The surface that the nanobody covers on Pal, the bacterial peptidoglycan-associated lipoprotein, is a stretch of β-sheet together with the loops and helices that border it. The binder is altered one swap at a time, and each step is compared with the parent sequence, meaning the best design reached up to that point. All the structures and outcomes described here are predictions from a model, and none has been tested by experiment.

Target sequence: MDLNTKTLDEINKESPLQPVFFNLDSAEIAEDGQSALQQNSEILEQYDNWVVTVEGHCDERGTAEYNLALGERRALAARNYLVSLGIPADRVKTVSYGKEFPFDPGHSEDAWSKNRRAHFVVTGK

Starting nanobody: EVQLVESGGGLVQAGGSLRLSCAASGFISSIYSMDWYRQAPGKQRVVVASIRSSGETRYSNSVKGRFTISRDNAKNTVYLQMNSLKPEDTAVYYCAALVFTSGGQIVPYWGQGTQVTVSS

A model of the two together, with the target as the first chain:
């Protein structure tokens, strides 16, 4: 299916780009994250008109200020990895939301692991 | 430059409602989102609602189900409808425009803020 015929909202509902998940207090790109970014880079090469925004997210533990900074480090790490794979820097934007927009609002490791992520949104085509 | 002017704040009893407005003017070429933040006394400024340029909305857990962010593109205005207000919602509310830079970062432009006070 050619996603370029869809609106940005429709594209993002299909979730074509994989998130990168992180360990507690870390912005390191582990092997699973490297694999996700490789797959994302292939999609971004297929759709070379897309601009993406990387949202940095954290689980609920810690202060809002700490997590805002950690989210920024996570988003930048994911962006820099894509750039190292050959994606032009001007196609990849970053923002941090810290702990404010959890993907799972629960209070267990299952929920927290889902919230520690760099999340990809297609924001231009 | 983007200029943002908030309005609609005030004093309201718990359980009440307020509607905040944020009028945007100036050159707005590459907006990622328009967000509402709040800052309670002695606390850090935190995002409570976001509306992307696509229209997609997101809410913090503390306001989900009670607040609604919306946008009127013809007026370049973003609104925050705040229902079922609680004393914990007392804060200065800031509108932010998150704008793409040429360097690949998203940078917020802030309004001056509008005070919301919820009495018990």
């Amino acid at each position: 299916m050619d996603l370029n015929t869809k609106t940005l909202d429709e594209i993002n509902k299909e979730s074509p780009l994989q998130p990168v998940f992180f360990n507690l207090d870390s912005a390191e790109i582990a092997e699973d994250g490297q694999s996700a970014l490789q797959q994302n880079s292939e999609i971004l090469e297929q759709y070379d008109n897309w601009v993406v925004t990387v949202e940095g997210h954290c689980d609920e533990r810690g202060t809002a200020e700490y997590n805002l900074a950690l989210g920024e480090r996570r988003a930048l790490a994911a962006r820099n990895y894509l750039v190292s794979l050959g994606i032009p820097a001007d196609r990849v934007k970053t923002v941090s939301y810290g702990k404010e927009f959890p993907f799972d609002p629960g209070h267990s490791e299952d929920a927290w692991s889902k919230n520690r992520r760099a999340h990809f949104v297609v924001t231009g085509k | 430059e983007v200029q943002l002017v908030e309005s609609g704040g005030g004093l309201v009893q718990a359980g009440g409602s307020l509607r905040l407005s944020c009028a945007a003017s100036g050159f707005i070429s590459s907006i990622y989102s328009m967000d509402w933040y709040r800052q309670a006394p002695g606390k850090q400024r935190v995002v409570v609602a976001s509306i992307r340029s696509s229209g997609e909305t997101r809410y913090s857990n503390s306001v989900k189900g009670r607040f609604t962010i919306s946008r009127d593109n013809a007026k370049n205005t973003v609104y925050l409808q705040m229902n079922s207000l609680k004393p914990e919602d007392t804060a200065v509310y800031y509108c932010a425009a998150l704008v793409f830079t040429s360097g690949g970062q998203i940078v917020p432009y802030w309004g001056q803020g509008t005070q919301v006070t919820v009495s018990s």

Residues are numbered sequentially along each chain, without an antibody numbering scheme. The starting nanobody is the first parent sequence, and the model cannot place it on Pal with confidence.

The first step swaps Y to H at position 32, in CDR1, and the variant comes out behind in the prediction. Neither version has a dependable placement on the target, so no contacts can explain the difference. Y32 stays.

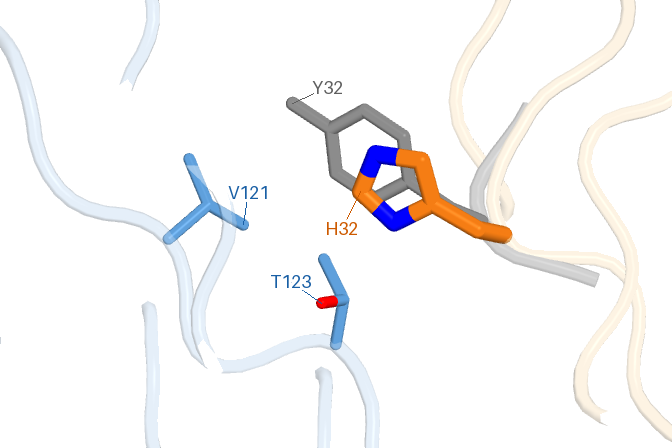
Y to H at position 32 beside target V121 and T123, with the old binder laid onto the new pose, the old side chain in gray, the new one in orange and target residues in blue. Each close-up shows one of several predicted models, with close polar atoms joined by dashes; the discussion ignores those that don't recur across predictions.

Swapping M to V at position 34, also in CDR1, is computed to be favorable, and V34 enters the parent sequence. The nanobody now takes a defined position on Pal, although the valine itself has no consistent contact with it. This position usually faces the core of a nanobody, so a shorter, β-branched side chain may help indirectly by shaping CDR1.

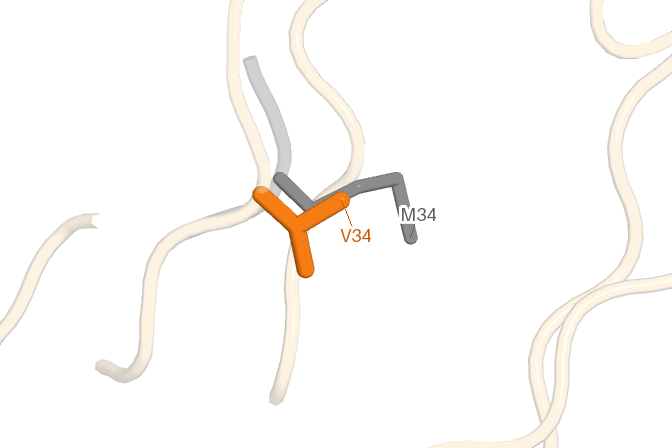
M to V at position 34, with no target residue close enough to be drawn.

In CDR2, R to A at position 58 gives a design that is less likely to bind, by the model. The arginine forms a salt bridge with target E55, hydrogen-bonds to target Y97 and lies against both Y97 and F101 of Pal. Alanine has neither the charge nor the reach for this, which probably explains why the binding mode becomes uncertain.

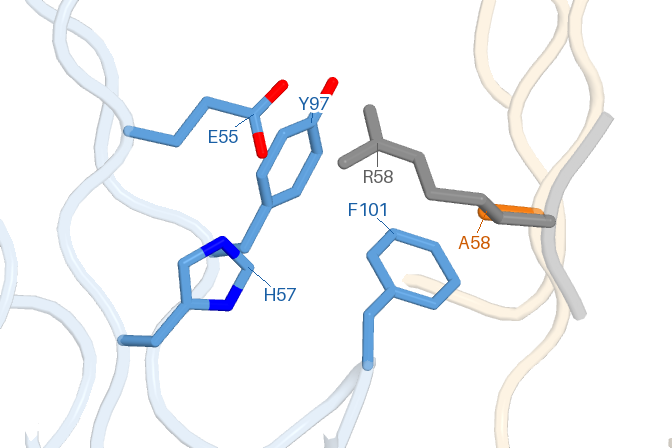
R to A at position 58, with target E55, H57, Y97 and F101.

The swap of S to G at position 50, in CDR2, is inferior by the score. The serine rests against target F101, whereas the glycine variant has no reliable placement. Removing the side chain may leave a gap beside the aromatic ring or loosen the binder's backbone.

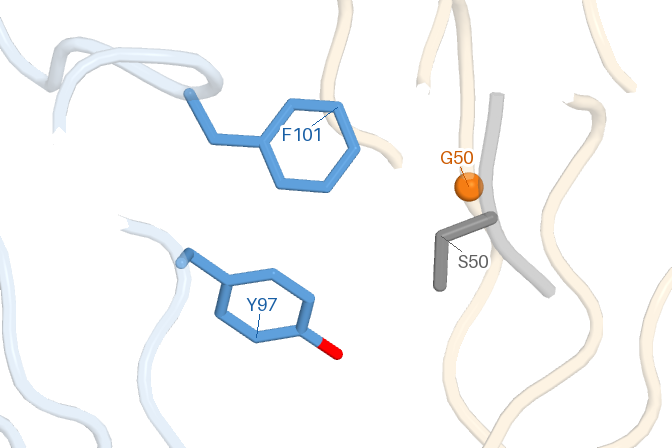
S to G at position 50, with target Y97 and F101.

Changing Y to F at position 32 is computed to be unfavorable. In the parent sequence, the tyrosine lies across target T53, E55, V95, Y97 and T123 and hydrogen-bonds to E55. Phenylalanine keeps the ring and lacks only the hydroxyl, yet the model loses confidence in the complex, which suggests that the bond to the carboxylate matters.

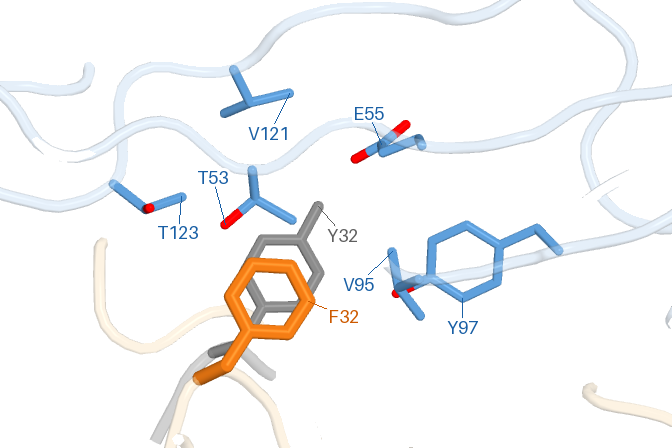
Y to F at position 32, with target T53, E55, V95, Y97, V121 and T123.

With R to N at position 58, the design comes out far behind in the prediction. Asparagine can form hydrogen bonds, but it is neutral and probably too short to link target E55 with Y97 and F101 as arginine does. No clear binding mode remains.

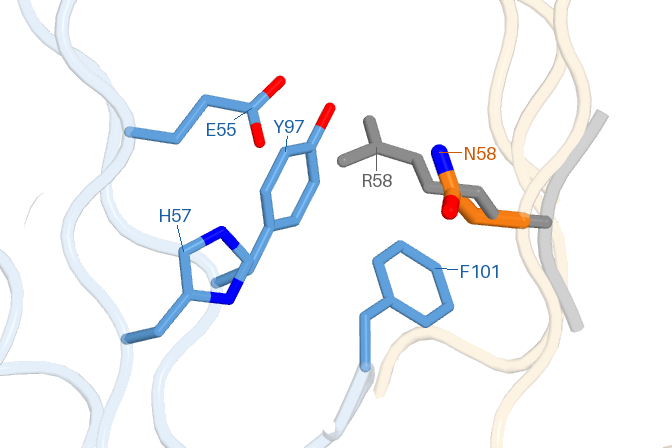
R to N at position 58, with target E55, H57, Y97 and F101.

The next step, Y to T at position 32, is far inferior by the score. Threonine retains a hydroxyl but carries it close to the backbone, and the variant cannot be placed with confidence. It presumably gives up both the reach to target E55 and the broad cover that the ring provides over the sheet.

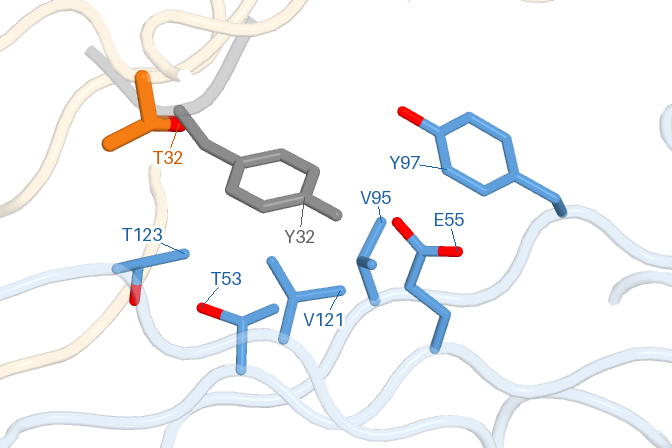
Y to T at position 32, with the variant laid onto the earlier design's pose beside target T53, E55, V95, Y97, V121 and T123.

Swapping Y to H at position 59, in CDR2, comes out about level in the prediction, and the parent sequence is kept. The tyrosine only grazes target F101, and the histidine brushes target E100 and F101 just as lightly. Neither ring appears to contribute much at this edge of the interface.

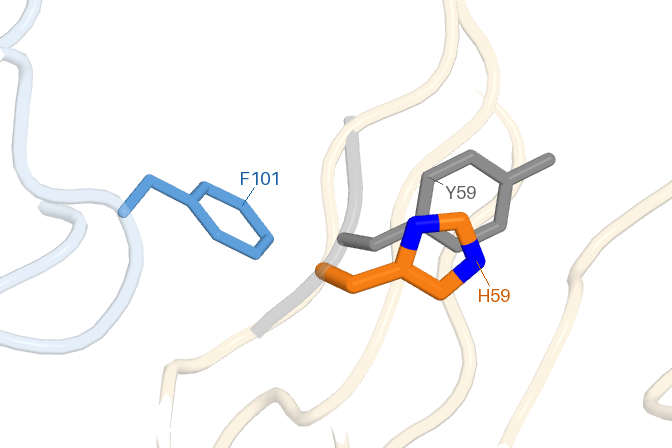
Y to H at position 59, with target F101.

A nanobody with S to A at position 50 is less likely to bind, by the model. Alanine is close in size to the serine that meets target F101, but its placement is as unresolved as that of the glycine variant. Both replacements lack the hydroxyl, so that group may matter, although serine shows no hydrogen bond to Pal that would explain why.

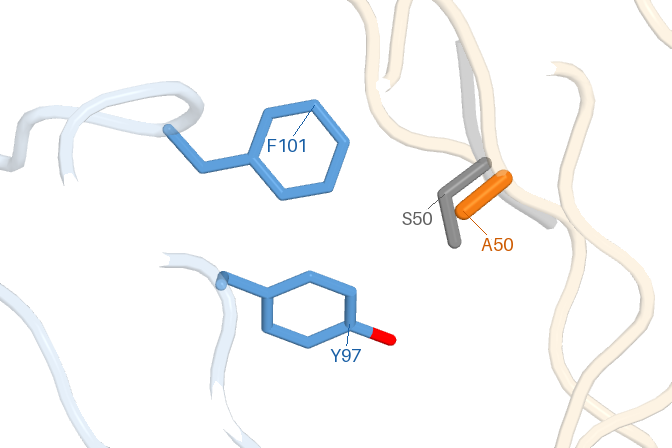
S to A at position 50, with target Y97 and F101.

Elsewhere in CDR2, R to T at position 52 is computed to be unfavorable. This arginine makes its own salt bridge with target E55 and leans on target V121. With a short, neutral threonine the complex is poorly defined, suggesting that binder R58 does not make up for the missing charge and reach.

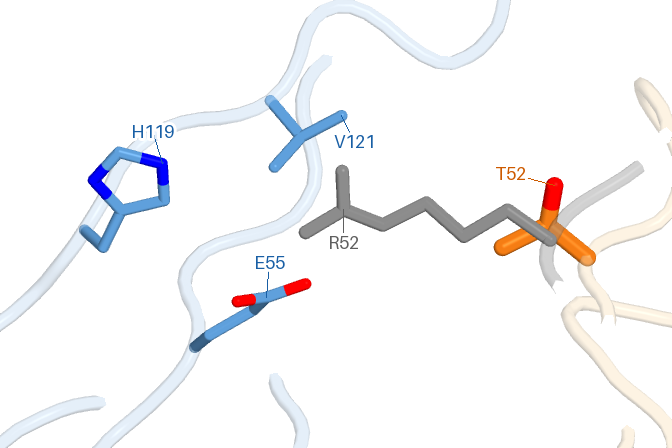
R to T at position 52, with target E55, H119 and V121.

The swap of R to G at position 58 leaves the design much less likely to bind, by the model. Glycine removes the entire side chain that engages target E55, Y97 and F101, and the nanobody no longer finds a convincing position. Added backbone flexibility may be why it fares worse than alanine.

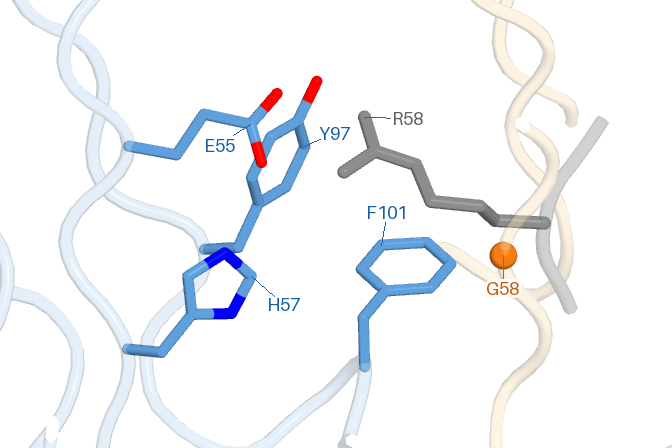
R to G at position 58, with target E55, H57, Y97 and F101.

Changing R to K at position 58 comes out behind in the prediction. Lysine preserves the positive charge that pairs with target E55, but the binding mode is still in doubt. Charge alone thus seems insufficient, and the flat guanidinium group of arginine is probably better at combining hydrogen bonds with contact against aromatic rings.

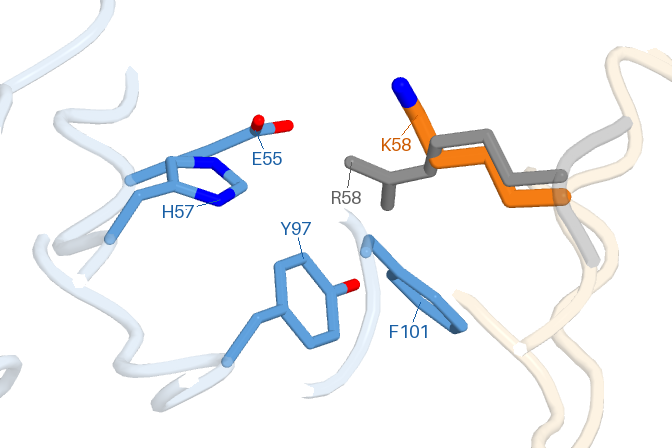
R to K at position 58, with target E55, H57, Y97 and F101.

In CDR3, T to S at position 101 is far superior by the score, and S101 joins V34 in the parent sequence. Neither threonine nor serine holds a lasting contact with Pal. Elsewhere, binder framework residue V47 gains a backbone hydrogen bond to target E100, while binder Y32 loses its packing against target Y97. Removing a methyl group may let the loop and the whole binder settle differently, but the contacts do not fully account for so large a gain.

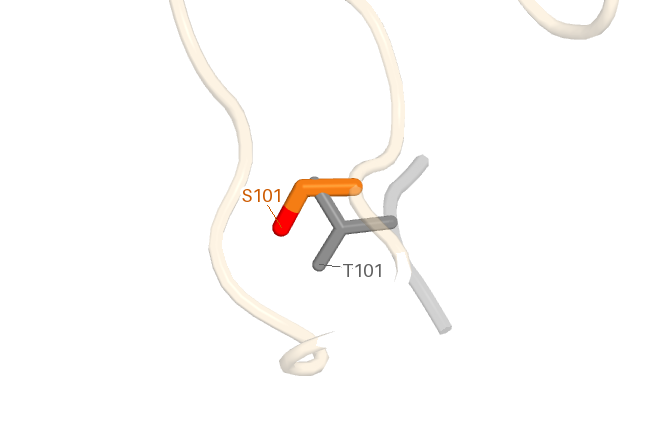
T to S at position 101, with no target residue close enough to be drawn.

On this new parent sequence, R to M at position 58 is computed to be strongly unfavorable. Methionine is long and could in principle lie against target Y97 and F101, but it cannot reproduce the salt bridge to target E55 or donate a hydrogen bond. The placement again becomes unreliable, implying that length and hydrophobic surface are not enough.

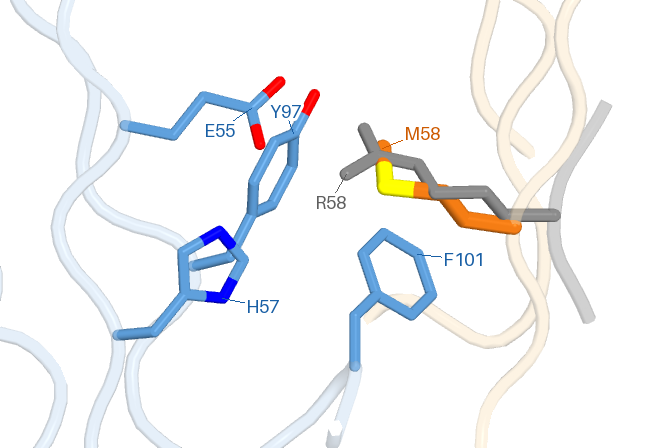
R to M at position 58, with target E55, H57, Y97 and F101.

The swap of D to Y at position 35, in CDR1, is inferior by the score. Aspartate hydrogen-bonds to target Y97, whereas tyrosine lies against target F101 and P102 and bonds to their backbone, with the nanobody in a different pose. The bulky ring may not fit the earlier arrangement, and its new contacts apparently do not compensate.

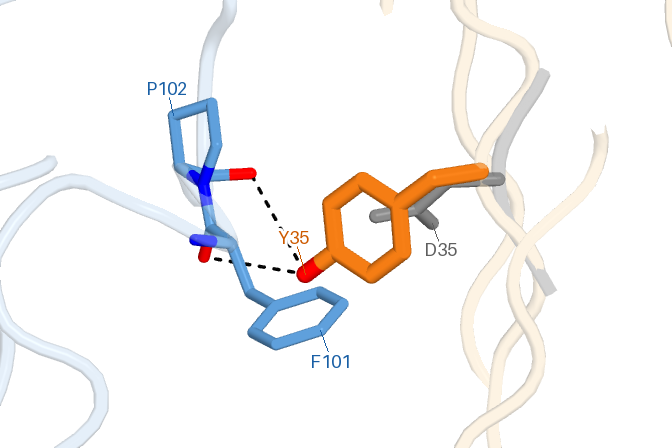
D to Y at position 35, with the old binder laid onto the new pose beside target F101 and P102.

With D to E at position 35, the variant comes out behind in the prediction. Glutamate keeps the hydrogen bond to target Y97 and adds packing against it. However, binder Y32 no longer rests on target E55, binder S33 loses its hydrogen bond to target Y97, and the backbone bond from binder V47 to target E100 disappears. The extra methylene seems to preserve the local contact at the expense of others.

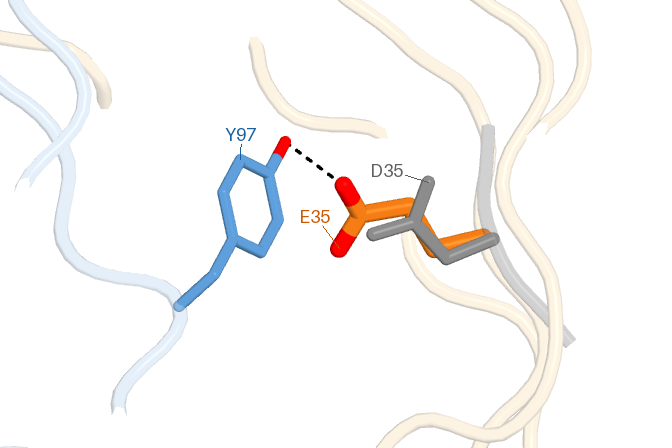
D to E at position 35, with target Y97.

Swapping G to Y at position 104, in CDR3, makes the design much more likely to bind, by the model, and Y104 is carried forward. Glycine offers only a backbone-to-backbone hydrogen bond with target T94. Tyrosine keeps that bond and lays its side chain against T94 and the helical residues L76 and R79 of Pal, while binder D35 gains packing against target Y97. The improvement plausibly comes from the ring covering nonpolar surface that glycine leaves unused.

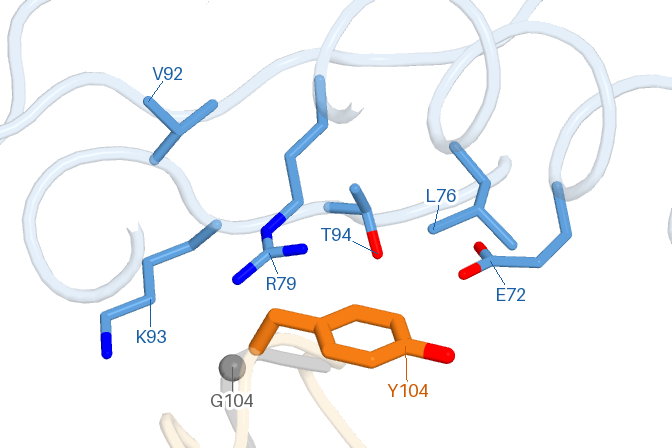
G to Y at position 104, with target E72, L76, R79, V92, K93 and T94.

Changing Y to D at position 32 comes out far behind in the prediction. The tyrosine covers target T53, E55, V95 and T123 and hydrogen-bonds to E55, while the aspartate variant has no trustworthy placement. It probably suffers both from losing the ring and from bringing a negative charge near that glutamate.

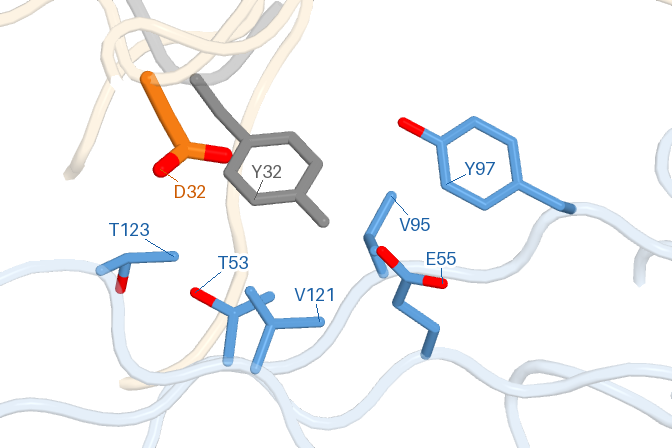
Y to D at position 32, with target T53, E55, V95, Y97, V121 and T123.

The best design overall combines M to V at position 34, T to S at position 101 and G to Y at position 104. It comes out far ahead of the starting nanobody in the prediction, and its interface is modelled with confidence.

Final nanobody: EVQLVESGGGLVQAGGSLRLSCAASGFISSIYSVDWYRQAPGKQRVVVASIRSSGETRYSNSVKGRFTISRDNAKNTVYLQMNSLKPEDTAVYYCAALVFSSGYQIVPYWGQGTQVTVSS

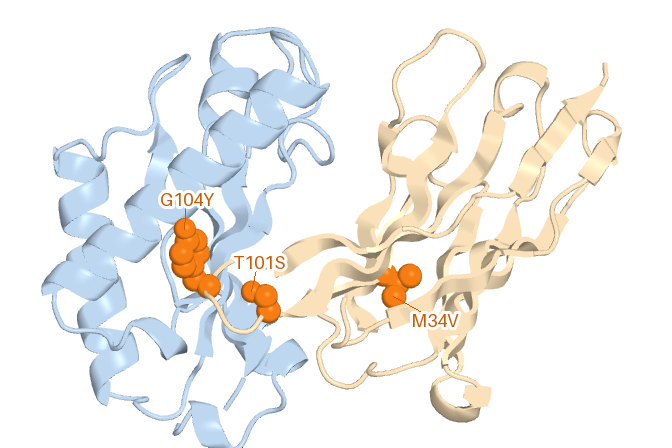
The whole final complex, with the target in pale blue, the binder in pale orange and the side chains that differ from the start as orange spheres.

The predictions favor a binder that surrounds target E55 and engages the nearby rings of target Y97 and F101. On the binder, this means tyrosine at position 32, with both ring and hydroxyl, and arginines at positions 52 and 58. Short polar side chains fit alongside them, with binder S33 and D35 bonding to target Y97 and binder S50 meeting target F101, while framework V47 contacts target E100 and F101. In CDR3, the favored arrangement pairs the backbone of Y104 and I106 with target T94 and extends an aromatic side chain from position 104 toward target L76 and R79. Binder F100, G103 and Q105 add contacts that no swap tests. Valine at 34 and serine at 101 are also preferred, apparently for indirect reasons.

The predictions disfavor replacing either arginine, even with lysine at 58, and replacing tyrosine at 32, especially with a small or acidic residue. They also weigh against removing the hydroxyl at 50 or enlarging the side chain at 35, where added local contact comes with a disturbed fit across the wider interface.